The target is a DUF1540 domain-containing protein from Actinomycetaceae, possibly one domain of a longer protein. DUF marks a family first catalogued without a known function.

Target sequence: MDTTQMPRVLDCSVESCSYNKTKSCGAAAITVGYAQTCTTFIPLSIKGGLDTVTSVVGACQKADCLHNSALECTADHIRVGATTADCLSFQTADV

The site is a group of loops, mostly Gly26 to Thr31, Thr39 to Leu44, Ile46 to Val53, Gly58 to Gln61 and Ala70 to Glu72. Much of it is small or greasy: glycines, alanines, isoleucines and leucines. Threonines add polar spots, while Lys47, Asp51 and Glu72 bring charge.

The binder is a 68-residue minibinder that meets these loops with its third strand and first helix.

Starting design: MKVSIYVEKDLNGNLWIYVDAFDEKEGRFYIEEFVFLSRLSMLRFIRLIKRVFKRNKPDVEIVVEFLN

The predicted pose of the binder on its target:
Amino acid sequence: MDTTQMPRVLDCSVESCSYNKTKSCGAAAITVGYAQTCTTFIPLSIKGGLDTVTSVVGACQKADCLHNSALECTADHIRVGATTADCLSFQTADV
Amino acid sequence: MKVSIYVEKDLNGNLWIYVDAFDEKEGRFYIEEFVFLSRLSMLRFIRLIKRVFKRNKPDVEIVVEFLN
């Protein structure tokens, strides 16, 4: 019954995001969209989110990712890249 | 601090969770939506979100409302 196994967001290189706190994500949980990018991203000048949290992937809409099972991520962890807020753990199921 | 968790089932049976966190001083500081295919996954997520916010602010008021 414990849900502590949701993948952690180890770091995030999108420094313009309001949830980004020194390359750590302060969101309680994030959503990865069908373009394999973090859709929780918010580019406000004021920082939000939680002060001390290790964010997790709550839901993932990229259904063709190897790690996706019923819109849930089964990876050990992810990192979010700077270019497009992209999930760096994305891998197509045909690998 | 108040965290509102809204749960809604769409016409396809998908389970949507909307999380809206508000602080009296900071205003709204977290808002997100999630979609799950099963009730078990939804309930596991709600438990996780409650744990995250309670750890951050033990006196937080958390309200879960099923919209349909």

Every structure and binding outcome described here was computed, and none was measured in a laboratory. Each candidate was compared with the template, meaning the best design up to that point.

## Trial 1: F34N and L37F

This candidate combined two swaps, F34N on strand 3 and L37F in the loop after it. It was inferior to the template by the score, so the template stayed as it was. In the template, the binder's Phe34 sat against the target's Ala29, Ile30, Gly58 and Ala59, and Leu37 against Ala70 and Leu71. The model could not place the candidate reliably, so its new contacts are unknown. A likely factor is that Asn34 offered a smaller, polar side chain to a greasy patch.

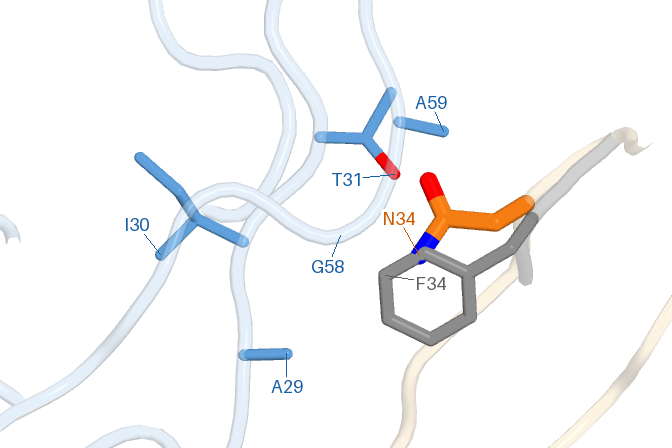
F34N, with the old side chain in gray, the new one in orange and the target's Ala29, Ile30, Thr31, Gly58 and Ala59 in blue, the variant laid onto the earlier design's pose. The close-ups each come from a single predicted structure, whose polar contacts are dashed; the text goes by what most predictions agree on, which may be fewer bonds.

## Trial 2: I31R and L37K

Here the swaps were I31R on strand 3 and L37K in the loop. Predicted affinity was higher, and this candidate became the template. Residue 31 held the target's Tyr19 through its own backbone, so that hydrogen bond survived the new side chain. Lys37 still lay against Ala70 and Leu71, perhaps because lysine's long carbon chain can cover a greasy surface much as leucine does. Nearby, Arg28 gained a hydrogen bond to the backbone of Gly48, while Arg51 lost its salt bridge with Asp2. The two swaps were not separated.

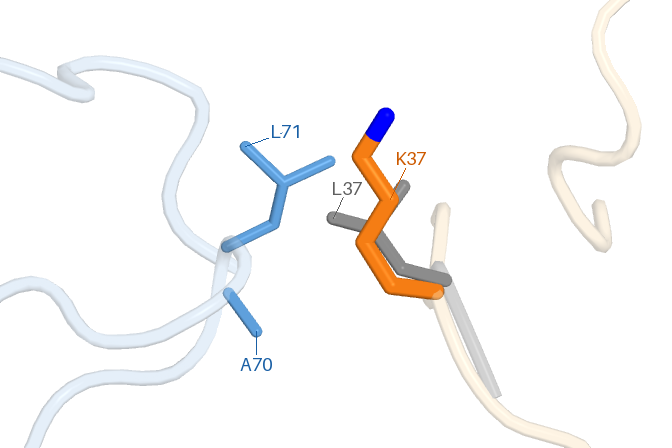
L37K beside the target's Ala70 and Leu71.

## Trial 3: F29L, R44Y and F45E

Three swaps came together: F29L on strand 3, and R44Y and F45E on the helix. The result was a large predicted loss, and the template was kept. Phe29 had been surrounded by Ser18, Tyr19, Ile42, Leu44, Ile46, Lys47 and Gly48, with a backbone-to-backbone hydrogen bond to Gly49. Phe45 had rested on Met6, Ala29 and Gly58, and Arg44 on Thr4. No trustworthy pose came back. Placing a charged glutamate where Phe45 had met greasy residues probably hurt, but the share owed to each swap is unknown.

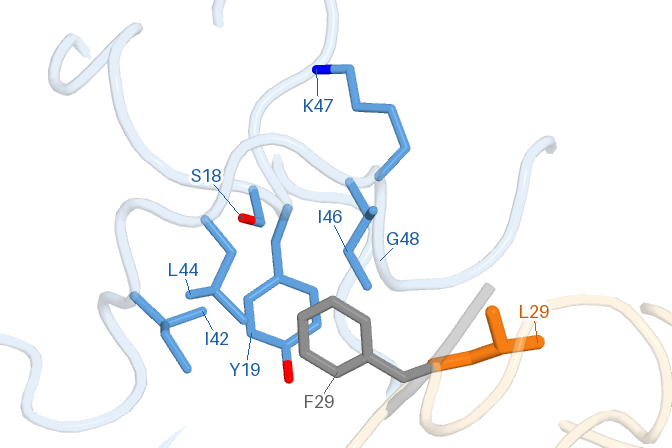
F29L near the target's Ser18, Tyr19, Ile42, Leu44, Ile46, Lys47 and Gly48, the variant laid onto the earlier design's pose.

## Trial 4: E26H and Y30L

E26H fell in a loop and Y30L on strand 3. The pair was expected to make a weaker binder, and the template did not change. Glu26 had sat near the target's Asp51, a like charge, and His26 made no steady contact. Tyr30 had covered Tyr19, Ala27 and Ala28 and made a hydrogen bond to the backbone of Ala29. Leu30 only grazed this area. Leucine has neither a ring nor a hydroxyl, which may explain the loss better than the change at residue 26.

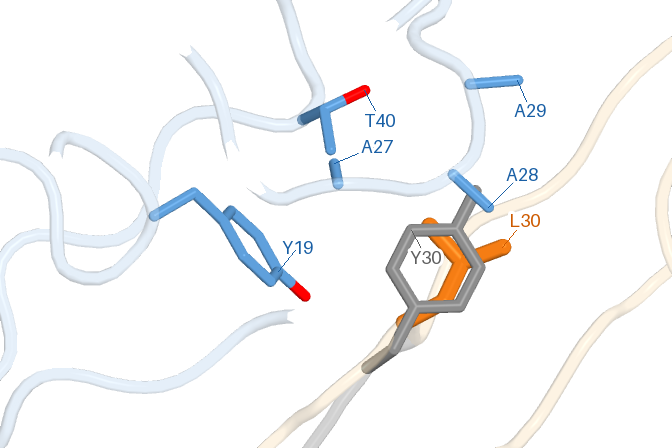
Y30L with the target's Tyr19, Ala27, Ala28, Ala29 and Thr40.

## Trial 5: E32Q and V35I

Both swaps, E32Q and V35I, were on strand 3. By the score this candidate was far inferior, and it was set aside. Glu32 had touched Thr31 and Thr40, with hydrogen bonds to Thr40's side chain and backbone, while Val35 had rested on Leu71. The candidate's pose was too uncertain to show what replaced them. Glutamine is close to glutamate in size but carries no charge, so the missing charge may have mattered. Contacts alone do not explain so large a drop.

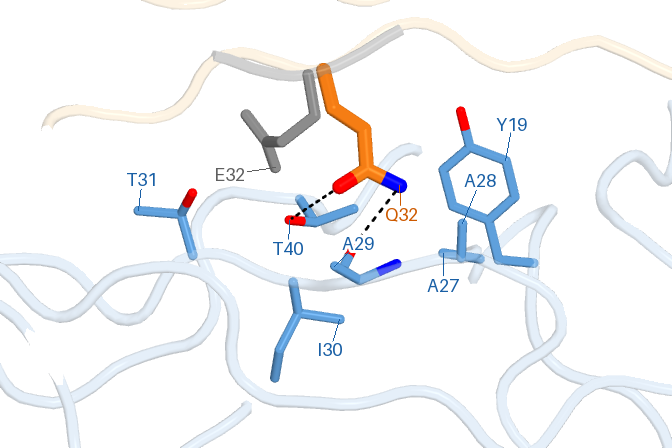
E32Q near the target's Tyr19, Ala27, Ala28, Ala29, Ile30, Thr31 and Thr40.

## Trial 6: R51E and F53L

On the helix, R51E and F53L were tried together. They were expected to hurt badly, and the template carried on. Arg51 had only brushed the target's Asp2, whereas Phe53 had lain on Ala28 and Leu50. The model gave no dependable placement. One plausible reason is that R51E put a negative charge near Asp2, where like charges repel. F53L also removed an aromatic ring, and the trial cannot divide the blame.

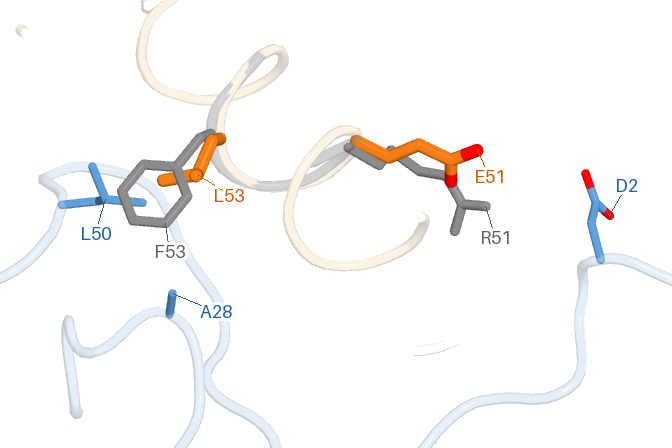
F53L and R51E with the target's Asp2, Ala28 and Leu50, the variant laid onto the earlier design's pose.

## Trial 7: K37I and F53I

K37I changed the loop and F53I the helix. Predicted affinity was much lower, leaving the template in place. Lys37 had covered Ala70 and Leu71, and Phe53 had covered Ala28 and Leu50. Again the pose was unreliable. Isoleucine is greasy but smaller than phenylalanine, so lost coverage at residue 53 is a possible cause, though K37I may have contributed.

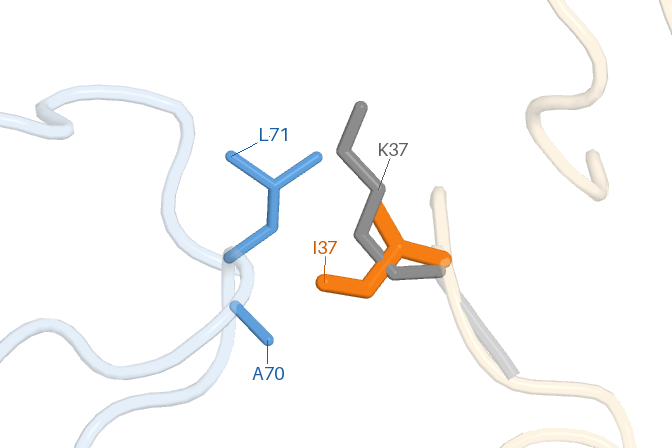
K37I beside the target's Ala70 and Leu71, the variant laid onto the earlier design's pose.

## Trial 8: E33H and F36K

The swaps were E33H and F36K, both on strand 3. The outcome was a predicted gain, and the candidate became the new template. Residue 33 kept its backbone hydrogen bond to Thr31, and the histidine side chain added contact with Thr31 and Thr39, including a hydrogen bond to Thr39. Phe36 had touched Met6, Gly58 and Glu72. Lys36 instead formed a salt bridge with Glu72 and a hydrogen bond to the backbone of Gly58. The opposite charges of Lys36 and Glu72 offer a simple reason for the gain, although His33 may share it. Tyr30 also moved from Tyr19 and Ala27 toward Gly49.

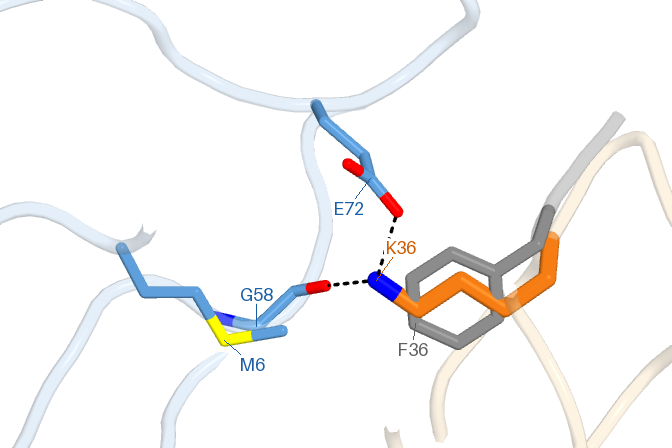
F36K with the target's Met6, Gly58 and Glu72.

## Trial 9: A21G and Y30F

A21G lay on strand 2, and Y30F on strand 3. This candidate was expected to be a far weaker binder, so the template was retained. Ala21 had no steady contact with the target, and neither did Gly21. Tyr30 had touched Gly49 and Leu50 and bonded to Gly49's backbone. Phe30, which has no hydroxyl, settled on Tyr19, Ala27 and Ala28. Arg28 also lost its hydrogen bond to Gly49's backbone, but Glu32 gained bonds to Thr40. These mixed changes do not account for the size of the loss.

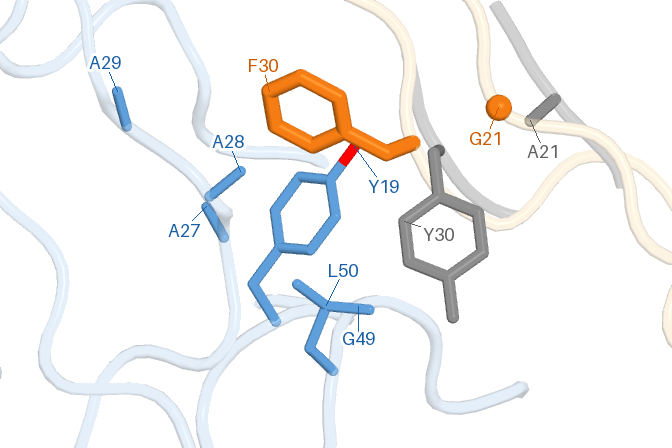
Y30F and A21G, with the target's Tyr19, Ala27, Ala28, Ala29, Gly49 and Leu50.

## Trial 10: F29E and E32F

Two strand 3 positions changed, through F29E and E32F. A large predicted loss followed, and the template stood. Phe29 had the broad greasy contacts described earlier, plus backbone hydrogen bonds with Lys47 and Gly49. Glu29 had no steady contact at all. Glu32 had touched Ala27 and bonded to the backbone of Ala28, while Phe32 lay on Tyr19 and Thr40. The likeliest problem is a charged side chain where a greasy aromatic had been, though E32F also cost a polar bond.

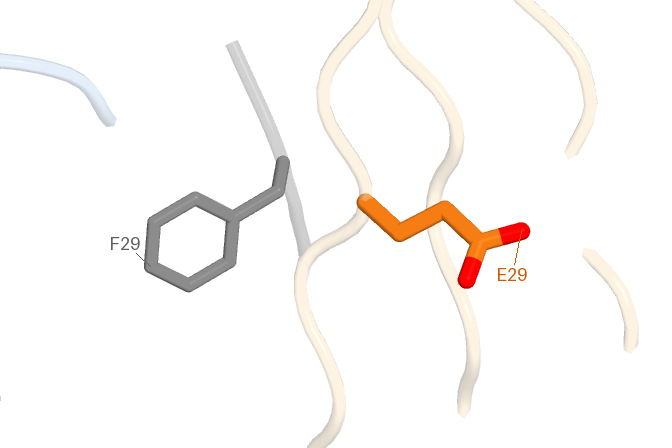
F29E, with the old binder laid onto the new pose and no target residue close enough to be drawn.

## Trial 11: E32M and R44K

E32M, on strand 3, was joined by R44K on the helix. The candidate scored below the template, which was not replaced. Met32 lay on Ala27 and Ala28 but could not repeat glutamate's hydrogen bond to the backbone of Ala28. At residue 44, neither arginine nor lysine had a steady target contact, and both are positively charged. That makes the lost polar bond at residue 32 the likelier cause, though not a proven one.

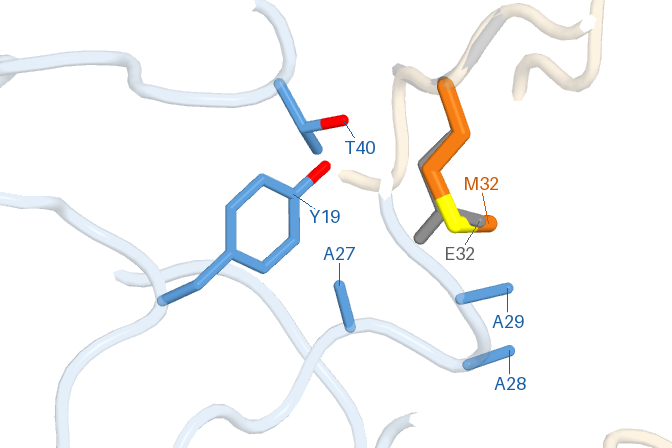
E32M near the target's Tyr19, Ala27, Ala28, Ala29 and Thr40.

## Trial 12: F45I, V52A and K57Y

This candidate carried F45I and V52A on the helix and K57Y in the loop beyond it. Together they were expected to hurt, and the template was unchanged. Phe45 had covered Met6, Ala29 and Gly58, but Ile45 kept only Met6. Val52 had rested on Ala28, and Ala52 made just faint contact there. Tyr57 held the Leu50 contact that Lys57 had made. Smaller side chains at residues 45 and 52 probably left greasy surface less well covered.

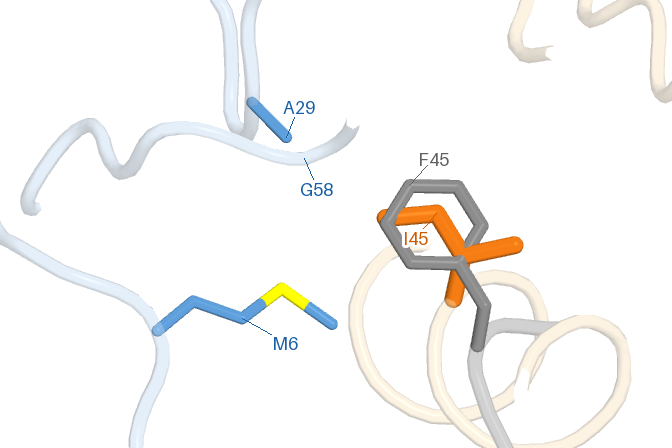
F45I with the target's Met6, Ala29 and Gly58.

## Trial 13: H33T and F34Y

H33T and F34Y were neighboring swaps on strand 3. By the score the candidate was much inferior, and the template remained. Thr33 kept the backbone hydrogen bond to Thr31, but the histidine side chain's contacts with Thr31 and Thr39 were gone. Tyr34 stayed on Ala29, Ile30 and Gly58 and gained a hydrogen bond to Ala29's backbone, yet it lost Ala59. Threonine's smaller size may explain the thinner contact at residue 33. Glu32 also lost its contacts with Ala27 and Ala28.

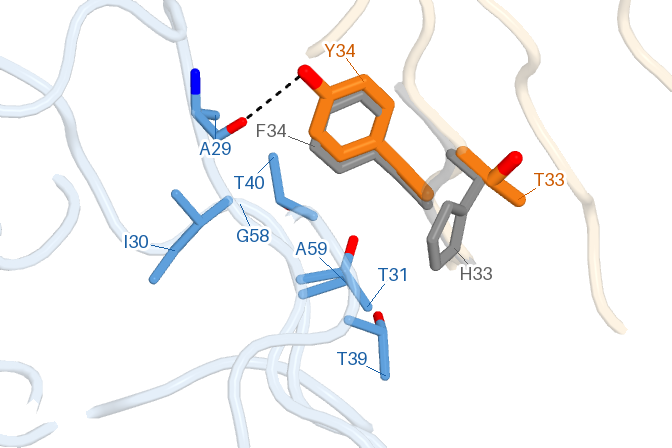
F34Y and H33T, with the target's Ala29, Ile30, Thr31, Thr39, Thr40, Gly58 and Ala59.

## Trial 14: F29Q and F34Y

F29Q and F34Y, again on strand 3, made up this candidate. Predicted affinity fell sharply, and the template was kept. Gln29 only skimmed Tyr19, losing the rest of phenylalanine's contacts and its backbone bonds with Lys47 and Gly49. Tyr34 again bonded to Ala29's backbone. Arg28 lost its salt bridge with Asp51. A polar, nonaromatic side chain was probably a poor match for the greasy surroundings of residue 29.

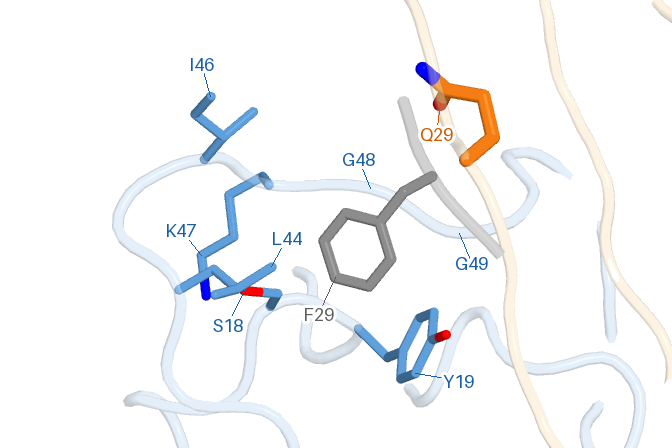
F29Q with the target's Ser18, Tyr19, Leu44, Ile46, Lys47, Gly48 and Gly49.

## Trial 15: R28Q and R44Q

R28Q on strand 3 was paired with R44Q on the helix. A much weaker binder was predicted, and the template held. Arg28 had formed a salt bridge with Asp51, a hydrogen bond to Gly49's backbone and contact with Lys47, despite lying near the like-charged Lys21. Gln28 turned up against Leu44 and Ile46 instead. Being uncharged, it could not make the salt bridge, which is a reasonable explanation. Residue 44 had no steady contact before and only a faint one with Met1 afterward.

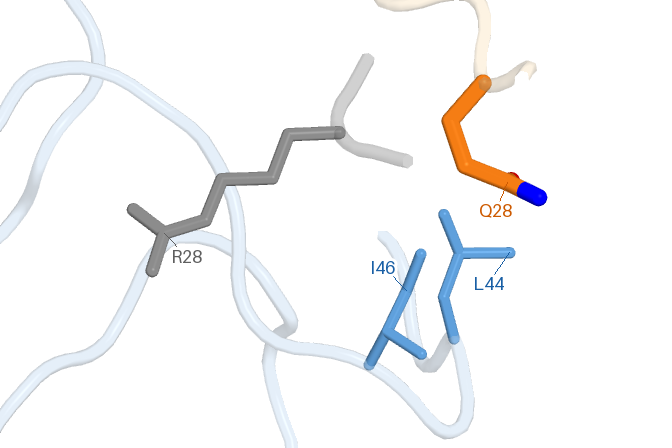
R28Q near the target's Leu44 and Ile46, with the old binder laid onto the new pose.

## Trial 16: G27R, Y30F and R31I

Three strand 3 swaps were combined: G27R, Y30F and R31I. This candidate was superior by the score and became the template. Arg27, like Gly27, only lightly touched Ile46 and Lys47. Phe30 stayed on Gly49 and Leu50 but gave up tyrosine's hydrogen bond to Gly49's backbone. Ile31 kept the backbone bond to Tyr19 and added contact with Ile42, a sensible pairing of greasy side chains. Arg28 regained its bond to Gly48's backbone, and Glu32 gained one to Ala29's. The gain belongs to the set, not to any single swap.

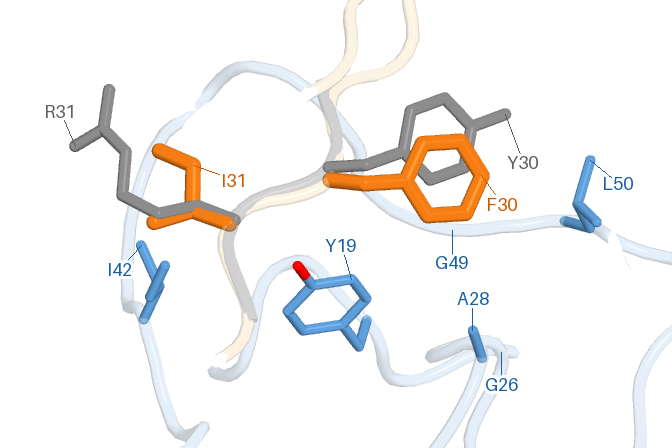
Y30F and R31I with the target's Tyr19, Gly26, Ala28, Ile42, Gly49 and Leu50.

## Trial 17: F29L and N56G

F29L changed strand 3, and N56G the helix. The candidate was expected to bind far more weakly, so the template stayed. Leu29 kept a backbone bond with Gly49 but lost the one with Lys47 and phenylalanine's wide side-chain contact. Asn56 had touched Leu50 and bonded to Thr52, while Gly56 barely met Thr52. The whole pose shifted, and Arg28 lost its salt bridge with Asp51. Both swaps removed side-chain bulk, a possible common cause.

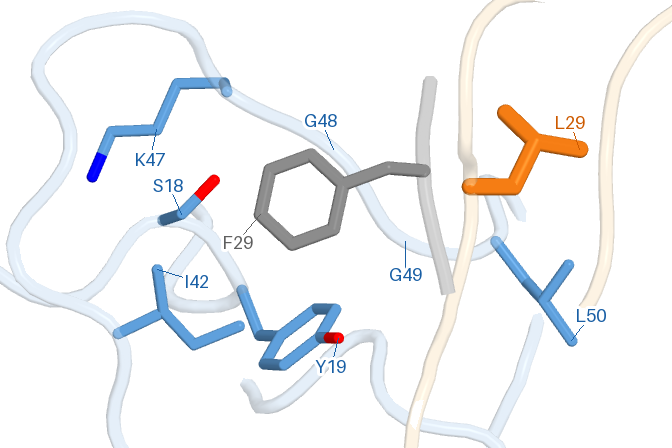
F29L near the target's Ser18, Tyr19, Ile42, Lys47, Gly48, Gly49 and Leu50.

## Trial 18: R28N and F30V

R28N and F30V were both on strand 3. They brought a large predicted loss, and the template was not displaced. Arg28 had linked to Asp51 and to the backbones of Gly48 and Gly49, while Phe30 had covered Gly49 and Leu50. The candidate had no reliable pose. Asparagine is shorter and uncharged, so it could not replace the salt bridge. Valine's smaller size may also have counted.

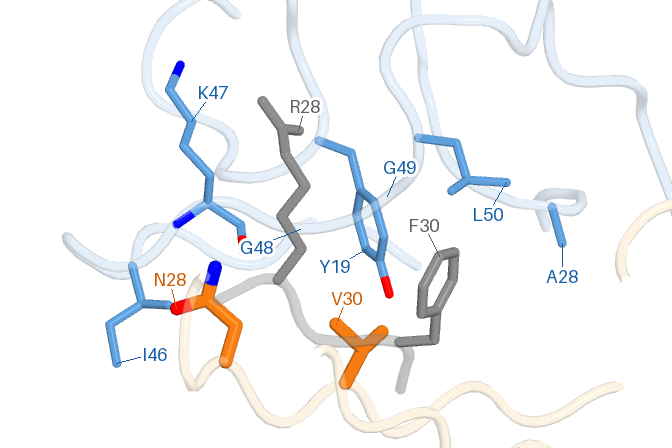
R28N and F30V with the target's Tyr19, Ala28, Ile46, Lys47, Gly48, Gly49 and Leu50, the variant laid onto the earlier design's pose.

## Trial 19: F29W, H33Q and L48A

F29W and H33Q on strand 3 were joined by L48A on the helix. The candidate was far inferior by the score, and the template was kept. Trp29 retained only Ile46 and lost its backbone bonds, perhaps because tryptophan was too large for the space phenylalanine had filled. Gln33 kept the backbone bond to Thr31 but not histidine's side-chain contacts. Ala48 exchanged Met6 for Asp2 and Thr3. The damage cannot be assigned to one swap.

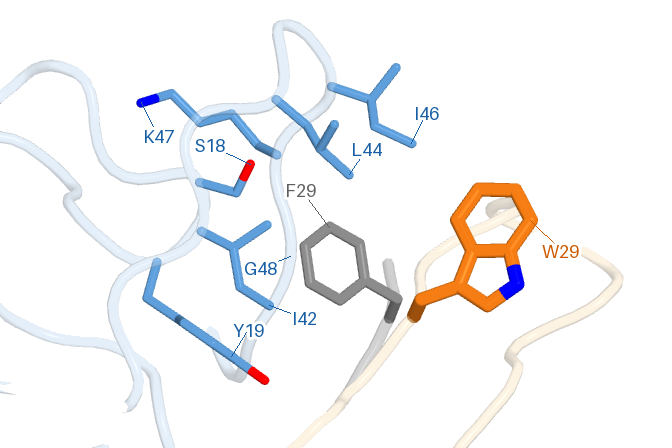
F29W with the target's Ser18, Tyr19, Ile42, Leu44, Ile46, Lys47 and Gly48.

## The best design and what this target wants

The best design was the candidate from trial 16. It differed from the start by G27R, Y30F, E33H, F36K and L37K, with Ile31 back in place, and was predicted to be a far stronger binder.

Final design: MKVSIYVEKDLNGNLWIYVDAFDEKERRFFIEHFVKKSRLSMLRFIRLIKRVFKRNKPDVEIVVEFLN

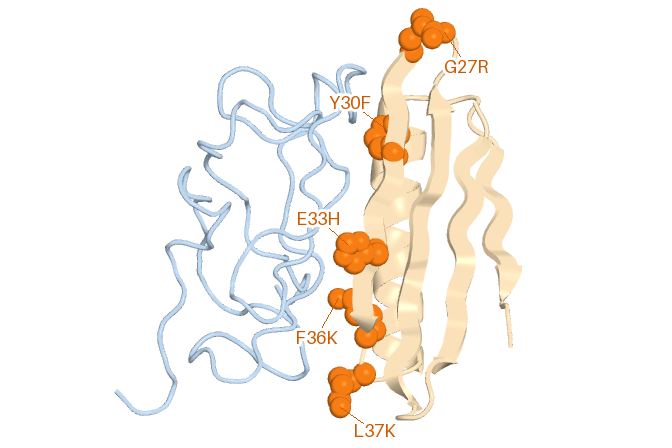
The whole final complex, with the target in pale blue, the binder in pale orange and the side chains that differ from the start as orange spheres.

The predictions favor a greasy, aromatic center on strand 3. Phenylalanine at residue 29 is the most consistent choice: leucine, glutamate, glutamine and tryptophan all came with large predicted losses, though always beside other swaps. Phenylalanine also looks best at residue 34, where asparagine and tyrosine fared worse in combination. At residue 30, an aromatic that covers Gly49 and Leu50 seems useful, but phenylalanine appeared in both a losing and a winning set.

Polar contacts should frame that center. Arg28 suits Asp51 and the nearby glycine backbones, and Lys36 suits Glu72. Glu32 should probably stay, since glutamine, phenylalanine and methionine all appeared in weaker candidates. His33 reaches Thr31 and Thr39 in a way that threonine and glutamine did not. Lys37 can lie over Ala70 and Leu71, while residue 31 tolerates different side chains because its bond to Tyr19 comes from the backbone.

On the helix, the predictions favor keeping Phe45, Leu48, Val52 and Asn56, with bulk facing the target's small and greasy residues. Phe53 also seems worth keeping, although its direct contact had faded in the final design. The main things to avoid are charge or lost bulk in the greasy center, and the loss of Arg28's positive charge. Because the swaps were tested in groups, these are leads to test one at a time.